Q: This site on a cyclase/dehydrase from Mycobacteriaceae mixes nonpolar side chains and exposed loop backbone with lysine, arginine and glutamine. How can a nanobody cover the greasy parts while accommodating their polar neighbours?

The target sequence is: MAITEVREVTIEATPDEVMSVLVDMESLPQWSSAHQEIDILERDAEGRPTRARQVVKIVGVSDEQVLEYVFDDGGVSWTLVSSGQQRAQRGRYTLTPHGDASTLVRFELTVDLIAPLPGFLIRQGAKGLMDTATKGLRKRTLEVKRA

The starting nanobody is: EVQLVESGGGLVQPGGSLRLSCAASGRTSIINVMAWYRQAPGKGRELVAGIANSGRIDYADSVKGRFTISRDNAKNTLYLQMNSLRPEDTAVYYCVAIEVIYPGDDETDFPLTLYWGQGTLVTVSS

The predicted pose of the binder on its target:
């Protein structure tokens, strides 16, 4: 069962400030309730993660995943290498300047699940996930900006 | 803490009908969702239909228009009316109760606990 969700949020921080949070993947368990563990497996020449193993828990289902990441000037994209619960995953954060001191963030996620649940439970979990990925990112970015 | 007992399985000809029942007992107040799953010989368990306390219903595509899930809340009983049965509907049918624990603020990590019945066999054969 494949699910695609898109959400946007405006963050009162520059694209570079937002990107600094996205690059700091090891902090994900501190601000993303879905992320239980993360372990960076590979980095590019600039020190940014290119492959990570993570443990996520979504709608009561725990899953150990390996993802591959590509950072570019406008954001970060990823694809699934392996998972116990998903056949495929693709995602992207796209960062667009929004005035002098803000960023429009677009989060896209496509997931193909192996184990079926009633569709109304999946839709509820997807709403929560999209809020965490956008509102949670905004909250974390603003916290980091003030530190 | 939740016990589920299925009944109503049996042998039926293609095109026939059966009605499955599932009696729930124990701590039934914690159940948010009830569902029917099935497992054909040599295959994994698959969702057939689910019903939420809110009345929301979902069906697997393979059974839409032929099967009807319903619940009698006063009796804590789940039903599956199966019409126009096909040989590929042959399986052990499981009643499932799902406890959903919501953290209350749109978080993605809300635990699920599934309580399974022992299953009832449905055989569709000429």
């Amino acid at each position: 069962m494949a699910i695609t969700e898109v959400r946007e949020v405006t963050i009162e921080a520059t694209p570079d400030e937002v990107m600094s949070v996205l690059v700091d993947m090891e902090s994900l368990p501190q601000w993303s309730s879905a992320h239980q563990e993360i372990d960076i497996l590979e980095r590019d020449a600039e020190g940014r993660p290119t492959r990570a193993r993570q443990v996520v828990k979504i709608v009561g289902v725990s899953d150990e995943q390996v993802l591959e990441y590509v950072f570019d000037d406008g954001g970060v994209s990823w694809t699934l290498v392996s998972s116990g619960q998903q056949r495929a995953q693709r995602g992207r954060y796209t960062l667009t300047p929004h005035g002098d001191a803000s960023t429009l963030v677009r989060f896209e996620l496509t997931v193909d699940l192996i184990a079926p649940l009633p569709g109304f439970l999946i839709r509820q979990g997807a709403k929560g996930l999209m809020d965490t990925a956008t509102k949670g990112l905004r909250k974390r970015t603003l916290e980091v900006k003030r530190a | 803490e939740v016990q589920l007992v299925e009944s109503g399985g049996g042998l039926v000809q293609p095109g026939g009908s059966l009605r499955l029942s599932c009696a729930a007992s124990g701590r039934t107040s914690i159940i948010n969702v009830m569902a029917w799953y099935r497992q054909a010989p040599g295959k994994g368990r698959e969702l057939v239909a689910g019903i939420a306390n809110s009345g929301r219903i979902d069906y697997a595509d393979s059974v839409k228009g032929r099967f009807t899930i319903s619940r009698d809340n006063a009796k804590n009983t789940l039903y599956l009316q199966m019409n126009s049965l096909r040989p590929e509907d042959t399986a052990v049918y499981y009643c499932v109760a799902i406890e959903v624990i919501y953290p209350g603020d749109d978080e993605t990590d809300f635990p699920l606990t599934l309580y399974w019945g022992q299953g009832t066999l449905v055989t569709v054969s000429s």

A: We can compare each candidate with the best design so far. All structures and outcomes here are computed predictions, plausible but untested by experiment. Numbering is sequential along each chain, without an antibody scheme.

Q: Is predicted binding enhanced by giving the binder glutamate in place of Arg56, arginine in place of Glu99, aspartate in place of Glu107 and leucine in place of Pro111?

A: Yes, enhanced, and all four carry forward. In CDR2, Arg56 lies against the target's Phe120 but puts positive charge near the target's Arg123. Glutamate keeps the packing and forms a salt bridge instead. In CDR3, Asp107 gains a backbone hydrogen bond with the target's Gln124, Leu111 rests on the target's Lys57, and position 99 has no lasting contact either way. Neighbouring contacts also shift, and no single mutation can take the credit.

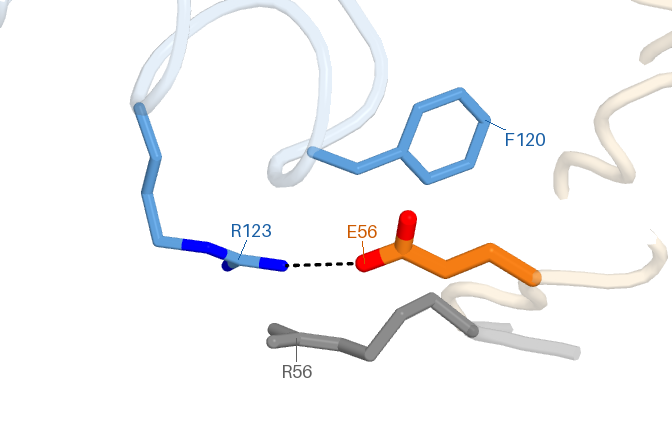
Glutamate (orange) in place of the binder's Arg56 (gray), with target residues Phe120 and Arg123 in blue. In every panel, a dashed line is a polar contact in that particular model; the text counts only contacts that most of the models share.

Q: Does isoleucine in place of Val100 help or hurt?

A: It is predicted to help, and it stays. Both side chains at this CDR3 position only graze the target's Leu121, so the contacts don't explain the gain.

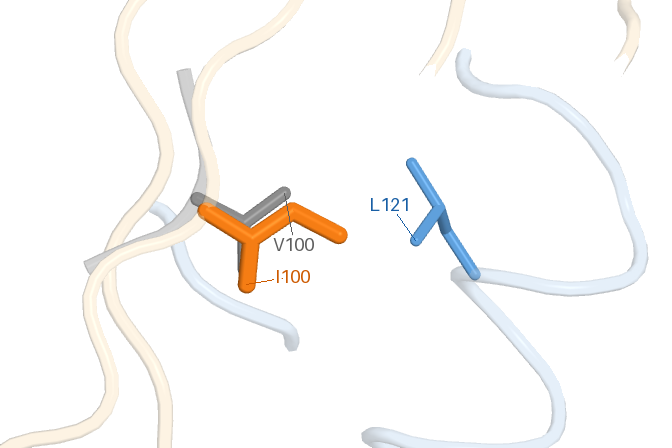
Isoleucine in place of Val100, with the target's Leu121.

Q: Is modelled binding gained or reduced with glutamine in place of Leu111?

A: Reduced, so leucine remains. This CDR3 residue shifts from the target's Lys57 to its Gly60, and the binder's Phe110 and Leu112 lose contacts with that glycine, including a backbone hydrogen bond. Leucine may better suit the hydrocarbon stem of lysine, steadying the loop.

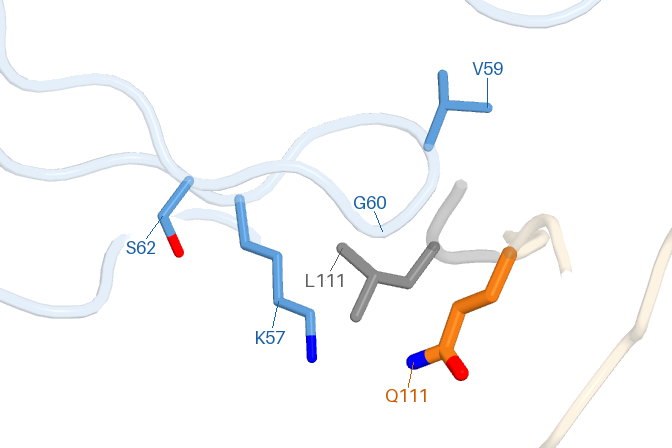
Glutamine in place of Leu111, with the target's Lys57, Val59, Gly60 and Ser62.

Q: What's the expected binding outcome of glutamate in place of Leu112?

A: A large reduction, and the mutation is dropped. Leu112 in CDR3 pairs its backbone with the target's Gly60 and nestles against the target's Leu117 and Leu121. The candidate can't be placed reliably, so its contacts are unknown, but burying a charge among leucines is probably costly.

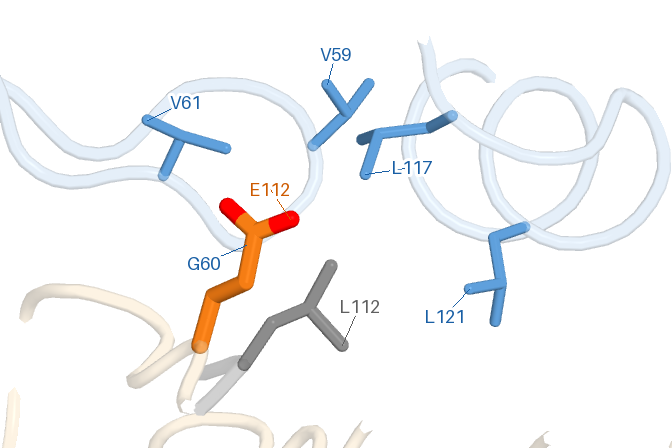
Glutamate in place of Leu112, overlaid on the earlier design's pose, with the target's Gly60, Leu117 and Leu121.

Q: Is computed binding enhanced by leucine in place of Pro103?

A: Yes, enhanced, making this the best design so far. The CDR3 proline has no persistent target contact, whereas leucine reaches the target's Lys57. Either the added packing or a freer backbone could be responsible.

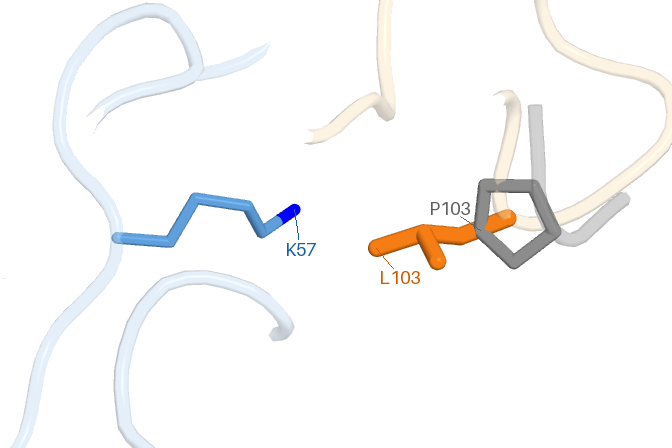
Leucine in place of Pro103, with the target's Lys57.

Q: Does serine in place of Phe110 help or hurt?

A: It hurts predicted binding badly, so phenylalanine stays. This CDR3 residue spans the target's Val59 and Gly60 in a loop and its Gln124 and Gly125 in a helix. Serine makes a backbone hydrogen bond with Gly60 but loses that packing, and the binder's Leu103, Asp107 and Thr108 each lose a contact. It seems too small to bridge the two surfaces.

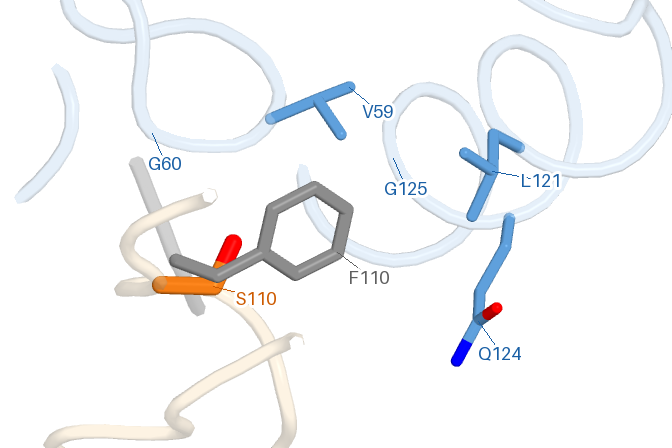
Serine in place of Phe110, with the target's Val59, Gly60, Gln124 and Gly125.

Q: Is predicted binding gained or reduced with tyrosine in place of Leu112?

A: Greatly reduced, and leucine is retained. Tyrosine still meets the target's Leu117 but loses its Leu121 and Gly60, including the backbone bond. The binder's Asp106 also comes near the target's similarly charged Asp131. The long, hydroxyl-tipped ring probably fits this nonpolar spot poorly.

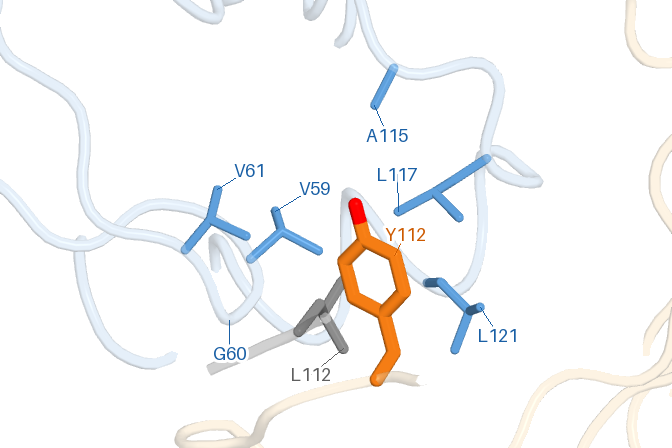
Tyrosine in place of Leu112, with the target's Gly60, Leu117 and Leu121.

Q: What's the modelled outcome of combining aspartate in place of Glu56, leucine in place of Ile57, asparagine in place of Tyr102 and phenylalanine in place of Leu112?

A: A large reduction, and none is kept. In CDR2, the shorter Asp56 loses the salt bridge to the target's Arg123, while position 57 only brushes the target's Phe120 either way. In CDR3, Asn102 loses tyrosine's hydrogen bond to the target's Gln124. Phe112 preserves leucine's contacts, though the binder's Asp107, Thr108 and Phe110 each give one up. The damage can't be assigned to one mutation.

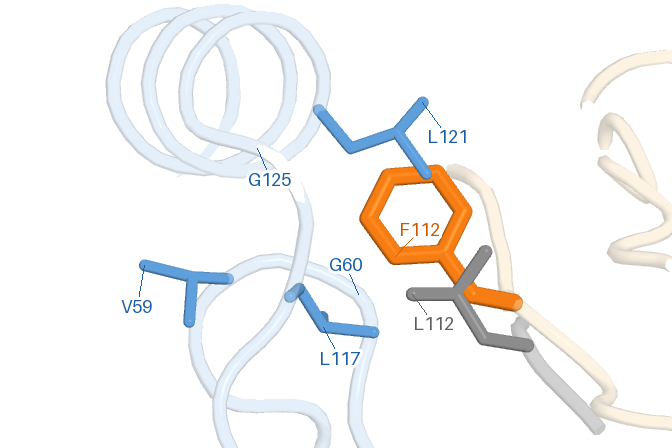
Phenylalanine in place of Leu112, with the target's Val59, Gly60, Leu117 and Leu121.

Q: Is binding expected to be enhanced by glutamine in place of Gly50?

A: Yes, enhanced, and it carries forward. Glycine in CDR2 hardly reaches the target's Phe120, while glutamine lies against the target's Pro118. The binder's Ile100, Asp107 and Phe110 gain packing on the target's Phe120, Gln124 and Leu121, respectively. Meanwhile its Ala52 and Glu56 leave Phe120, and the Glu56 salt bridge disappears. Filling the space beside the proline apparently outweighs those losses.

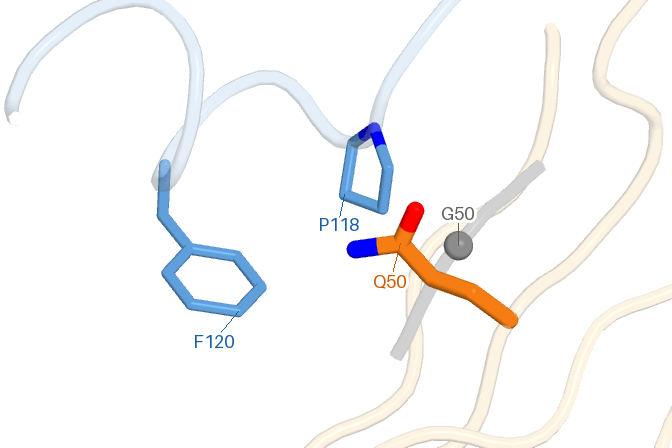
Glutamine in place of Gly50, with the target's Pro118 and Phe120.

Q: Does proline in place of Thr108 help or hurt?

A: It hurts severely in the prediction and is discarded. This CDR3 threonine sits against the target's helix at Lys127 and Gly128. With proline, no dependable arrangement emerges. Its rigid ring and missing amide hydrogen may disrupt the loop's shape.

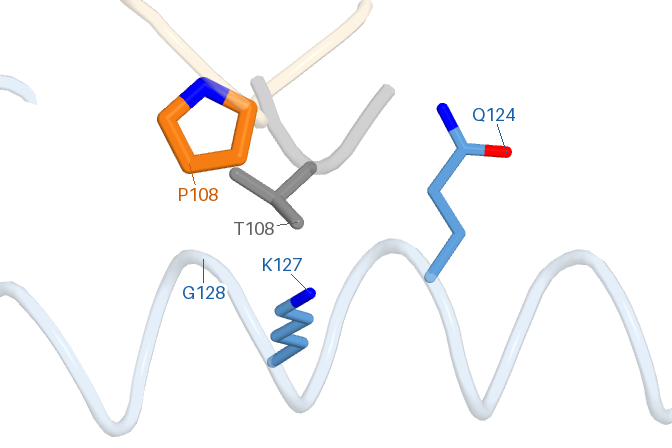
Proline in place of Thr108, with the target's Gln124, Lys127 and Gly128.

Q: Is computed binding gained or reduced with phenylalanine in place of Asp109?

A: Sharply reduced, so aspartate stays. In the best design so far, this CDR3 residue forms a salt bridge with the target's Lys57. Phenylalanine instead contacts the target's Ser33 and Gly128, which seems a poor exchange for the charge pair.

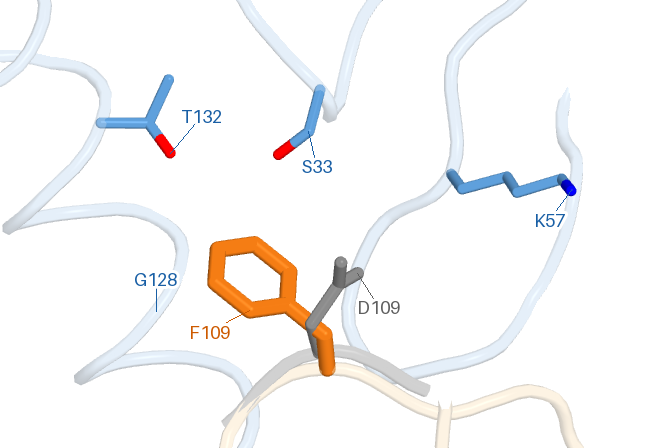
Phenylalanine in place of Asp109, with the target's Ser33, Lys57 and Gly128.

Q: What's the predicted binding outcome of serine in place of Asp109?

A: A reduction, though smaller than with phenylalanine, and aspartate again remains. Serine hydrogen-bonds to the target's Lys57 where aspartate makes a salt bridge. Together, these candidates suggest that a neutral polar partner only partly replaces a negative charge.

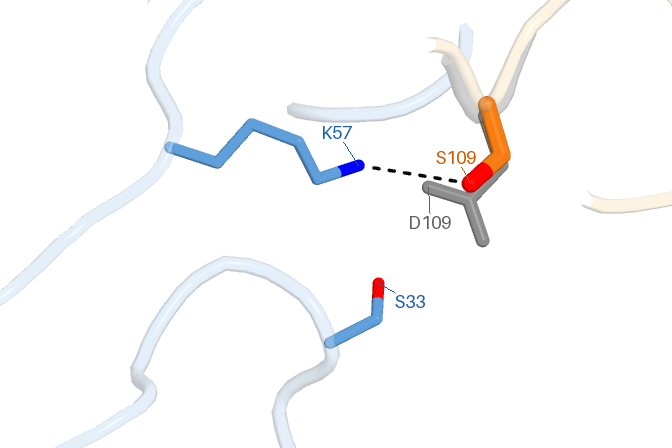
Serine in place of Asp109, with the target's Ser33 and Lys57.

Q: Is modelled binding enhanced by tryptophan in place of Phe110?

A: No, greatly diminished, and it isn't adopted. Phe110 by now also touches the target's Leu121 and makes a backbone hydrogen bond with its Lys57. The tryptophan candidate has no trustworthy placement. Since serine also fares badly, the space probably needs filling but can't accept a double ring.

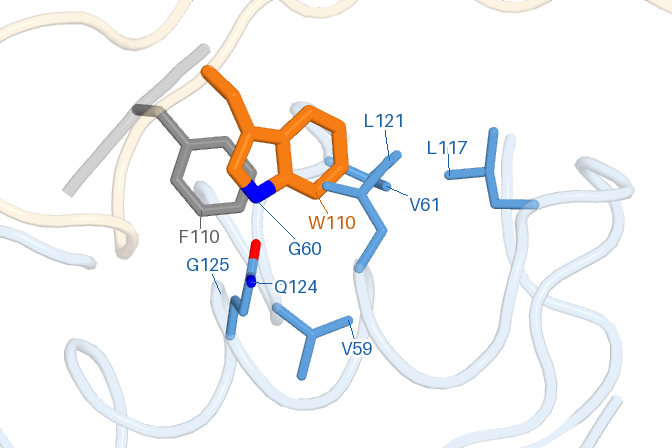
Tryptophan in place of Phe110, with the target's Val59, Gly60, Leu121, Gln124 and Gly125.

Q: Does leucine in place of Val33 help or hurt?

A: Neither, as predicted binding is about the same, and valine stays. This CDR1 position trades packing against the target's Phe120 for a glancing touch on its Pro118, suggesting some tolerance here.

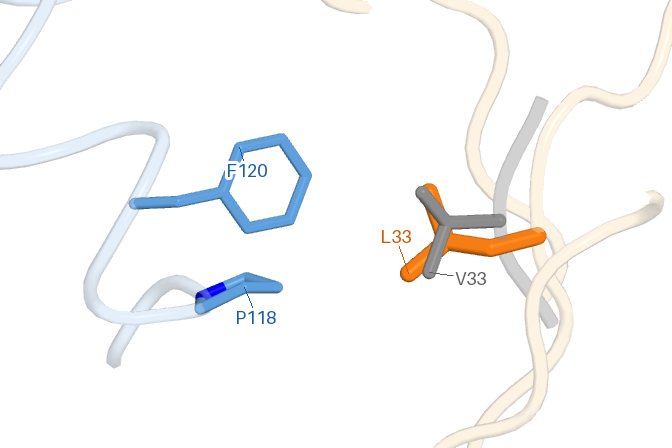
Leucine in place of Val33, with the target's Pro118 and Phe120.

Q: Is expected binding gained or reduced with tyrosine in place of Leu114?

A: Much reduced, so leucine is kept. Leu114 in CDR3 presses against the target's Leu117, whereas tyrosine only skims that residue and the flanking Pro116 and Pro118. The larger ring may be unable to settle against this loop.

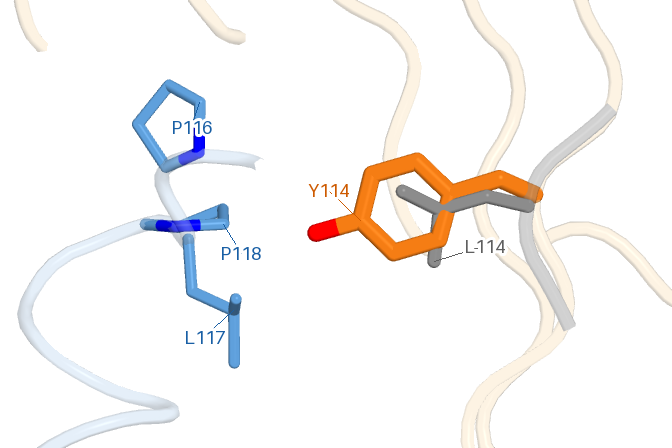
Tyrosine in place of Leu114, with the target's Pro116, Leu117 and Pro118.

Q: Which design comes out best overall?

A: The one carrying Gln50, Glu56, Arg99, Ile100, Leu103, Asp107 and Leu111. It is predicted to bind far better than the starting nanobody, with a confidently modelled interface.

Its sequence is: EVQLVESGGGLVQPGGSLRLSCAASGRTSIINVMAWYRQAPGKGRELVAQIANSGEIDYADSVKGRFTISRDNAKNTLYLQMNSLRPEDTAVYYCVAIRIIYLGDDDTDFLLTLYWGQGTLVTVSS

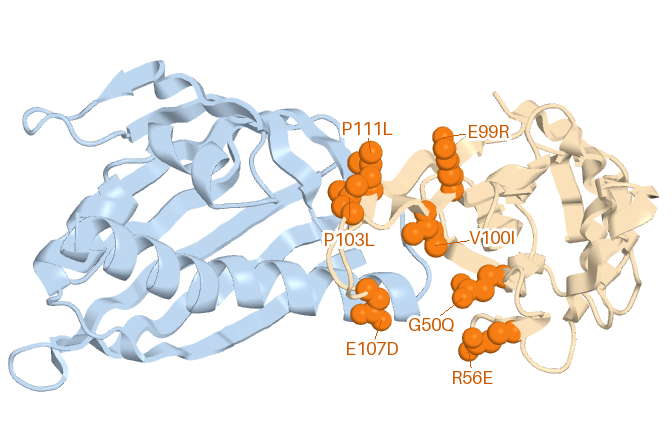
The final complex, with the target pale blue, the binder pale orange and side chains that differ from the start as orange spheres.

Q: What does this target want from a binder?

A: The predictions favor closely fitted nonpolar side chains in CDR3: Phe110 between the target's loop and helix, Leu112 against the target's Leu117 and Leu121 with its backbone bonded to Gly60, and Leu114 alongside. They also favor a negative charge at binder position 109 and leucine at 111, both meeting the target's Lys57, with threonine at 108 against the helix and glutamine at 50 against the target's Pro118.

Around these, the binder's Val33 and Ile100 cover the target's Phe120, its Tyr102 and Asp107 hydrogen-bond to the target's Gln124, and its framework Tyr37 and Leu47 meet the target's Pro116. Leucine is favored at 103 too, although its contact doesn't persist in the final model.

The predictions argue against charge or tyrosine at 112, tyrosine at 114, a much smaller or larger residue at 110, proline at 108, glutamine at 111 and removing the charge at 109.